# Substitutions in a minibinder against sepiapterin reductase

The target is sepiapterin reductase, an enzyme of tetrahydrobiopterin synthesis.

Target sequence: MTNDHVLLFINAGSLGTISQFSSFTDPAEVQAYITFNVSSALALTAGVLQAFPHRPGLKRTVVNVSSMFAQEPHPRWVLYCTAKAARYMMFKVLAEEEPDVKVLSYSPGPMDTEMQQEIFRQISITRELMSCEKPGSKLLMLVLDSDFSSGAHIDFFDAC

The starting binder, 63 residues long: MRILFIIIDSQGDKIIAIIRVRDDDGDVIRVYTFDQDEFLKLLLKLKKSRFKDVSANLDDIDN

Predicted complex (target, then binder):
Amino acid sequence: MTNDHVLLFINAGSLGTISQFSSFTDPAEVQAYITFNVSSALALTAGVLQAFPHRPGLKRTVVNVSSMFAQEPHPRWVLYCTAKAARYMMFKVLAEEEPDVKVLSYSPGPMDTEMQQEIFRQISITRELMSCEKPGSKLLMLVLDSDFSSGAHIDFFDAC
Amino acid sequence: MRILFIIIDSQGDKIIAIIRVRDDDGDVIRVYTFDQDEFLKLLLKLKKSRFKDVSANLDDIDN
């Protein structure tokens, strides 16, 4: 009998417009942002779980790539904070509902500060600053070692 | 044992799904890339499959 492991990484997302709360007067803009950053995460995760239901010998892990902004309010960042908070909550629900799915919300930690530096440079600054966290390899080791409690939000300051 | 990595990622304004299949030694043996609509159709096909072996279901995509 084969032992299989399905690892789902939800890495899709965008910063969105960084602006004062009162500037977000266009419902279509807000809806498009939530669809891309929140609704898709829910629907695609649900689809994967239905395609790979619980079975003996199948391990299922879901990783929500999160942010410290999921848990901390920041002026001008209402879209991003809202989306990350919504994703964190939905994956906490999954962790409670499906004990045989191991769920992690993972924040790069210090990259929230470096992301802010990236924005200040950003008239056009590149993916190289994002890749300095090397998020794939360190995150993969954490996930493969299963060294976390399901539903946890882990923040790694030393990821870079 | 095989490890199926499903990565939901951004490409511009679009969502894509990348599936990386790794063998017991951790070597990547197949990579598939789908746009969101293609991925949703794949998920429906896998859900309906009577054969639930992860590798065998993905091998059907190549056919």

The site is a target strand, roughly H5 to I10, with the loop after it and a neighbouring helical face bearing F36, L44, V48 and Q50 and leading into F52. The binder pairs its first strand with the target strand and lays its first helix against that face. Nothing here has been made or tested, and every structure and binding effect is computed.

1. R2E/F5L changes the binder's first strand, where R2 makes backbone hydrogen bonds with target H5 and F5 rests against target L7, F9 and L140. Per the model, binding moves downward from the starting design. The pose shifts: L5 touches target H5 instead, and E2 bonds to target T2 but sits near the like charge of target D4. Repulsion and altered strand pairing could both contribute.

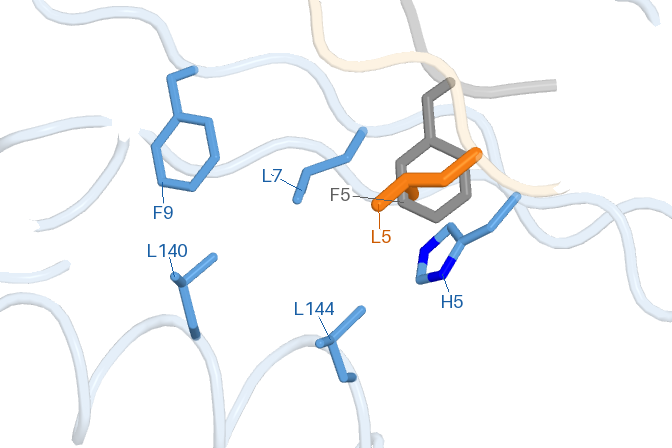
F5L near target H5, L7, F9 and L140, with the old side chain gray, the new one orange and target residues blue. Here and below, any dashes link polar atoms that lie close in one sampled model; the text goes by what most predictions agree on, which may be fewer bonds.

2. R22Y/V31E replaces residues in the binder's second and third strands, neither in steady contact with the target. Predicted binding rises, and this becomes the best design so far. Y22 lies against target S124 and hydrogen-bonds to the backbone of target I123 and S124, while E31 stays clear. The tyrosine's new foothold is a plausible cause, though it is not tried alone.

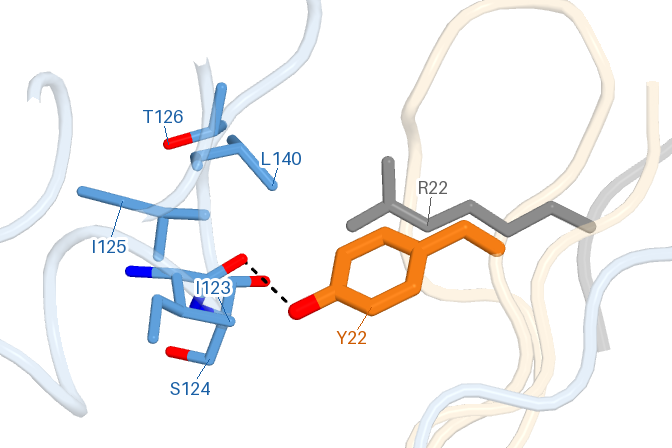
R22Y beside target I123, S124 and I125.

3. D9E/K47R lengthens two binder side chains that hydrogen-bond to target N11 and Q50, respectively. The modelled hold on the target is essentially unchanged, and neither substitution is kept. Both bonds survive and R47 also reaches target A51, so the longer residues seem to do much the same job.

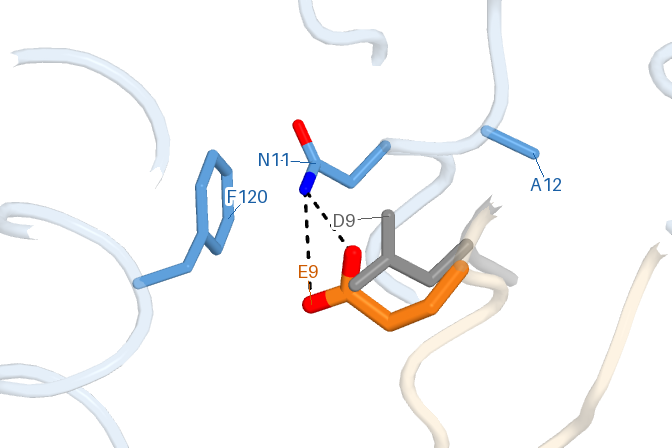
D9E with target N11, A12 and F120.

4. F5I/I6N alters the middle of the binder's pairing strand. F5 touches target L7, F9 and I123; I6 pairs with the backbone of target L7 and F9 and contacts target L8 and V48. Set against the best design so far, the variant is a stronger predicted binder, and it takes over. The strand slips by one residue: I5 inherits the contacts of I6, and N6 hydrogen-bonds to target N11. Strand side chains point in alternating directions, so this register probably suits the new sequence, with isoleucine facing the hydrophobic patch and asparagine finding a polar partner.

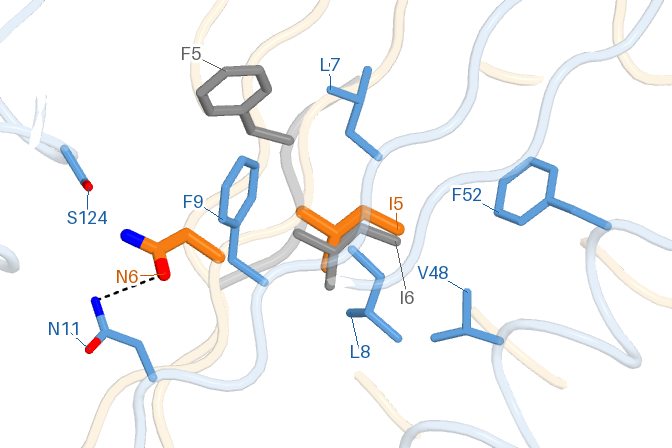
F5I/I6N among target L7, L8, F9, N11 and V48.

5. L40F/K47F puts aromatic rings on the binder helix, where L40 grazes target L44 and K47 hydrogen-bonds to target Q50. The association is strongly disfavored in the prediction. F40 meets target A43 and L44, but F47 can only lean on Q50, and binder F51 loses target D4, F52 and L58. The missing bond and the added bulk may outweigh the new contact.

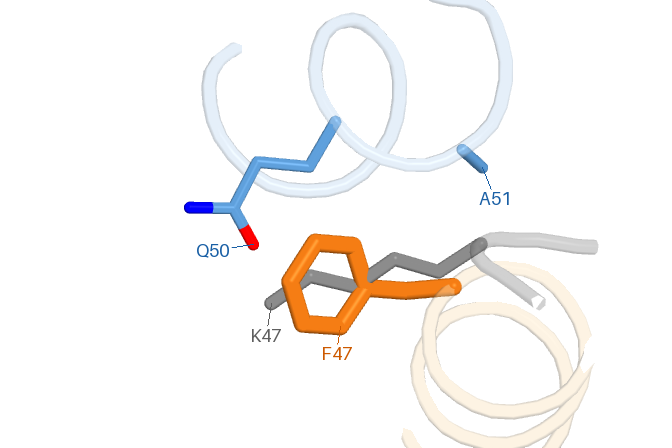
K47F next to target Q50 and A51.

6. N6D/F51I changes the binder's partner for target N11 and a loop phenylalanine nestled among target D4, V6, F52, R55 and L58. Computed binding moves downward relative to the best design so far. D6 still bonds to N11 and adds target F120, while I51 retains only D4. The new charge could be responsible, alone or together with the reshaped loop contact.

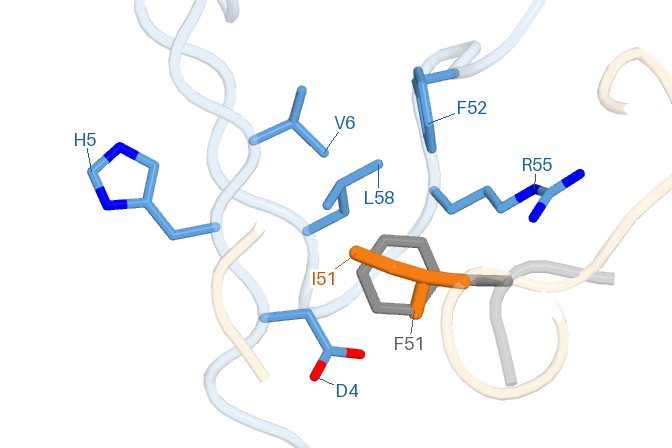
F51I with target D4, V6, F52, R55 and L58.

7. E31Q/L43N pairs a binder position away from the interface with one that covers target G47 and V48. Predicted binding drops. Q31 remains out of contact, N43 trades V48 for target A51, and binder K47 loses its bond to target Q50. An amide is probably a poor substitute for leucine on this nonpolar stretch of helix.

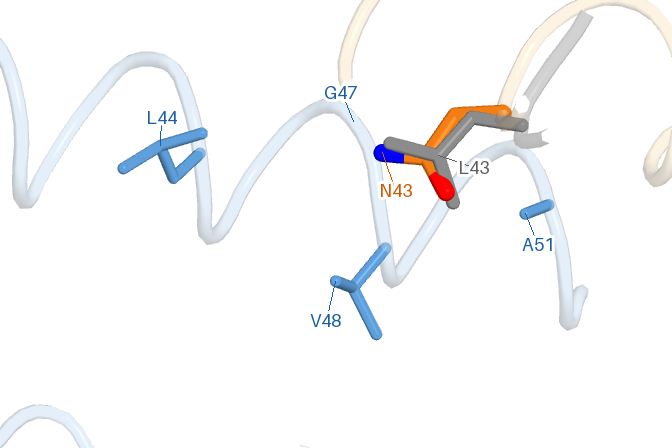
L43N facing target L44, G47, V48 and A51.

8. K14R/R20Y modifies the binder's second strand, where K14 brushes target F36 and R20 bonds to the backbone of target S124. The computed hold stays about the same, and the variant is set aside. R14 is just as peripheral. Y20 bonds to the backbone of target Q117 and lies against target F120 and R121, apparently exchanging one useful attachment for another.

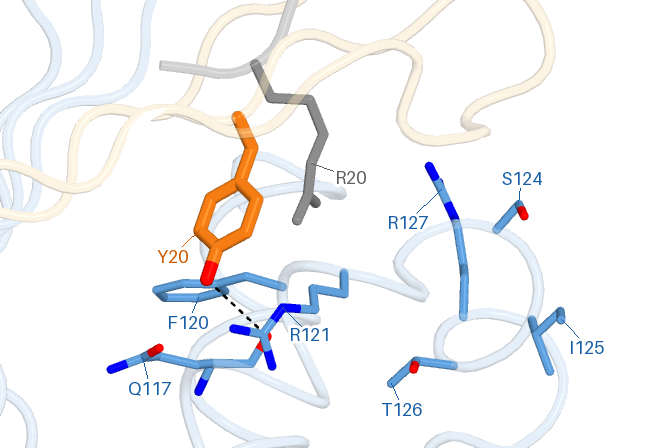
R20Y near target Q117, F120, R121 and S124.

9. L4V/E31D shortens binder L4, which touches target F9, and E31, which has no steady partner. The variant is predicted to be an equivalent binder and is not adopted. V4 contacts target L7 as well as F9, and D31 stays clear. A smaller hydrophobic residue seems sufficient at position 4.

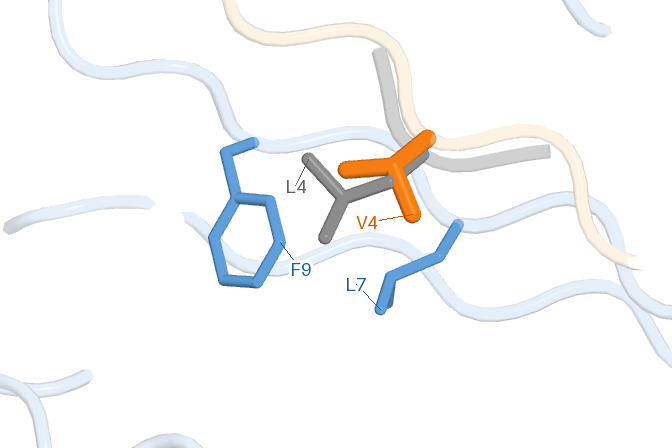
L4V against target L7 and F9.

10. V28W/F51R changes two binder loop residues: V28 makes no steady contact, and F51 sits in the cluster around target V6, F52 and L58. The modelled association is on par with the best design so far, which stands. W28 finds no partner, and R51 gives up the cluster for a backbone hydrogen bond with target R55. The ring therefore looks replaceable, so losing its contacts may not explain variant 6.

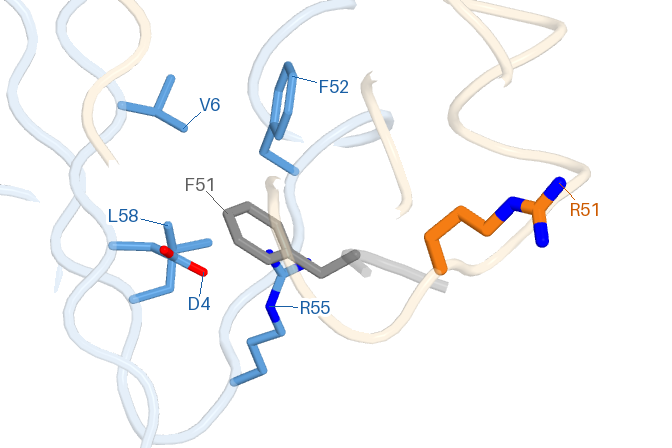
R51, from F51R, near target V6, F52, R55 and L58.

11. L46V/K47R alters adjacent residues of the binder helix that touch target F52 and Q50, respectively. Per the model, binding goes down. V46 still reaches F52, R47 keeps the Q50 bond and both gain target A51, but binder V54 loses F52. Since K47R was tolerated in variant 3, albeit in the earlier register, suspicion falls on valine, which is shorter and less suited to a helix.

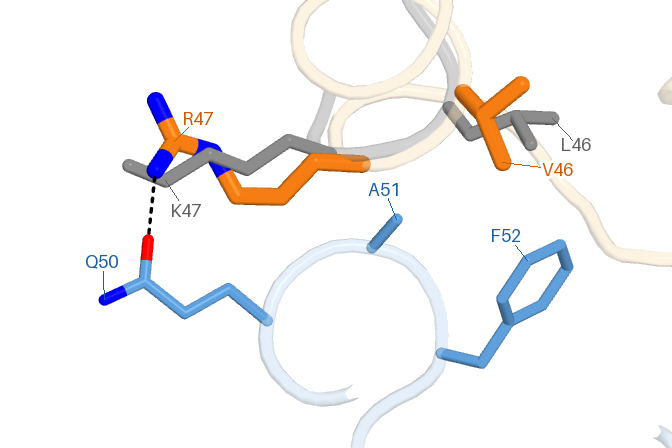
L46V/K47R with target Q50, A51 and F52.

12. M1N/D9L changes both ends of the binder's pairing strand. M1 makes backbone bonds with target D4 and H5, while D9 now contacts target A12 and F36 and bonds to the backbone of target G13. Predicted binding drops sharply. N1 preserves the backbone bonds; L9 stays against the same region but cannot hydrogen-bond to G13. Losing that polar anchor is the likelier cause.

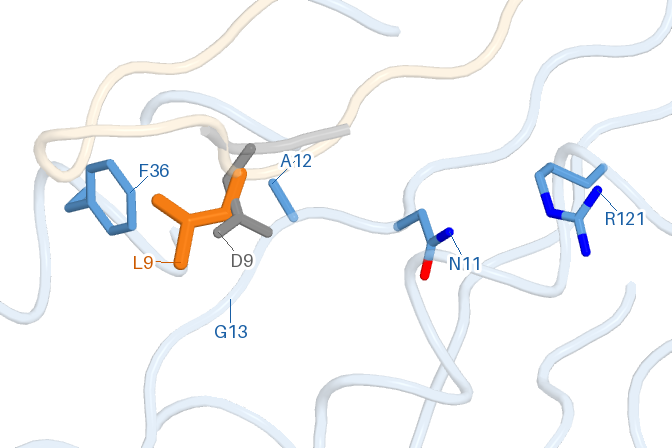
D9L beside target A12, G13 and F36.

13. R30L/L43E replaces binder R30, which has no steady contact, and L43, which lies over target G47 and V48. The modelled hold loosens. L30 stays off the target, and E43 touches G47 and bonds to the backbone of V48 but loses the nonpolar contact with it. As with asparagine, a polar group seems a poor exchange for leucine here.

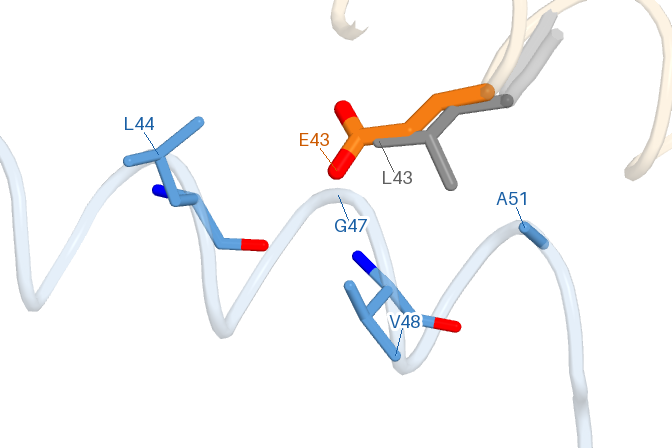
L43E facing target L44, G47, V48 and A51.

14. I7H/D13M changes binder I7, which contacts target L8 and I10 and pairs with the backbone of target F9, N11 and A12, along with D13, which skims target F36. The variant is a much weaker predicted binder. H7 keeps the pairing and I10 but trades L8 for target L44, M13 makes no steady contact, and binder D9 loses its bond to target G13. A polar ring in this hydrophobic spot may unsettle the end of the strand.

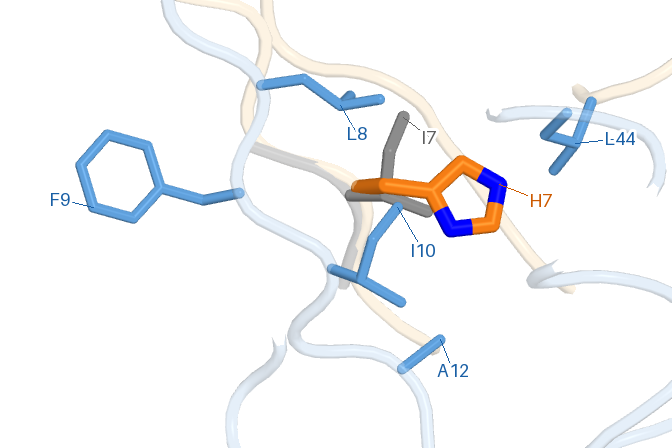
I7H among target L8, F9, I10, A12 and L44.

15. I5M/F39E changes binder I5, which pairs with the target strand and touches target L8 and V48, and F39, which covers target L44 and V48. The computed association is strongly disfavored. No reliable bound arrangement emerges, so there are no new contacts to interpret. Burying a carboxylate on this greasy surface should be costly, but methionine may share the blame.

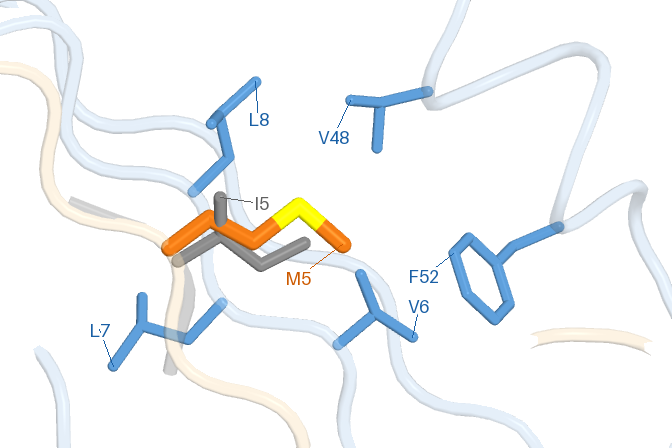
I5M with target V6, L7, L8, V48 and F52.

16. I7V/R20F revisits binder I7, beside target L8 and I10, and R20, bonded to the backbone of target S124. Predicted binding moves neither up nor down appreciably, and the pair is not kept. V7 retains the pairing and I10, while F20 settles against target Q117, F120 and R121. Valine also loses L8, suggesting that this loss alone does not account for variant 14.

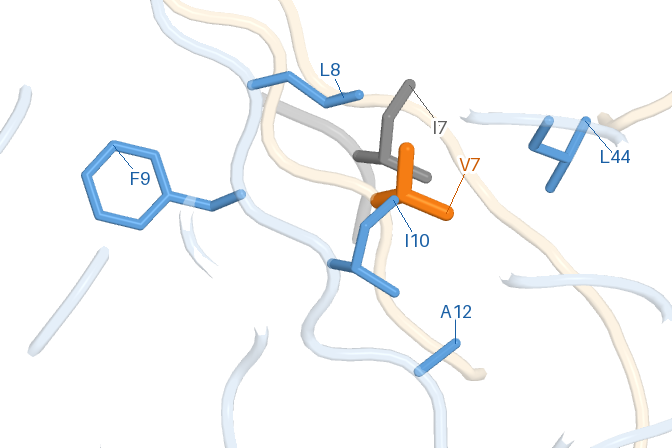
I7V among target L8, F9, I10 and A12.

17. I8W/F51Q replaces binder I8, now only lightly touching target N11 and A12, and F51, in its cluster around target F52. Computed binding stays level, and neither substitution is retained. W8 contacts target N11 and Q116, while Q51, like arginine before it, leaves the cluster and makes a backbone bond with target R55. The gains and losses may offset each other.

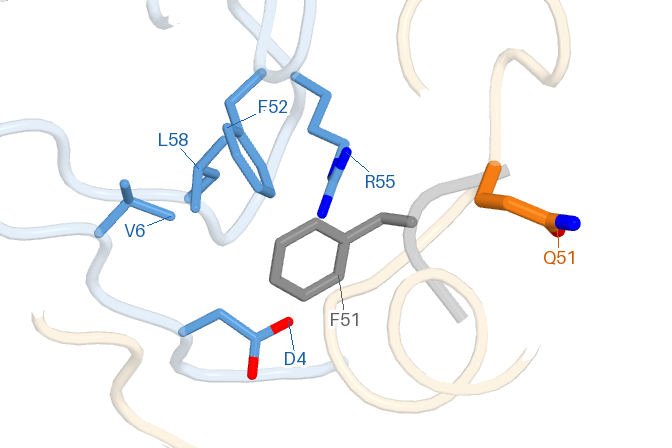
F51Q near target D4, V6, F52, R55 and L58.

The best design overall is variant 4, carrying F5I/I6N/R22Y/V31E. It is predicted to bind far better than the start, with a confidently modelled interface.

Final sequence: MRILINIIDSQGDKIIAIIRVYDDDGDVIREYTFDQDEFLKLLLKLKKSRFKDVSANLDDIDN

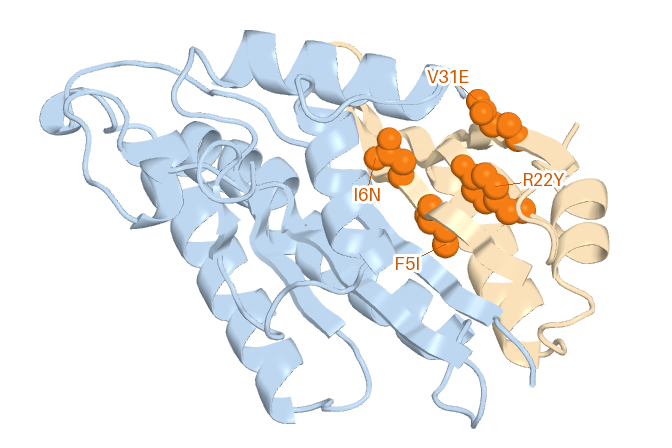
The final complex, with the target pale blue, the binder pale orange and the side chains that differ from the start as orange spheres.

The predictions favor a binder that pairs along the target backbone from H5 to A12, with hydrophobic side chains at binder positions 3, 5 and 7 facing target V6, L8, I10, V48 and F52. Isoleucine serves at all three, and valine appears adequate at 7. Polar anchors accompany them: binder N6 to target N11, D9 to the backbone of target G13, and lysine, or perhaps arginine, at 47 to target Q50. On the binder helix, F39, L43 and L46 supply nonpolar cover for target L44, G47, V48 and F52. Binder Y22 arrives with a predicted gain, though its contacts near target S124 are not steady in the final pose, and positions 4, 8, 20 and 51 appear more permissive.

The predictions argue against polar or charged residues at binder positions 7, 39 and 43, leucine at 9, valine at 46 and paired aromatics at 40 and 47. Because every variant changes two residues, each preference for a single position remains an inference.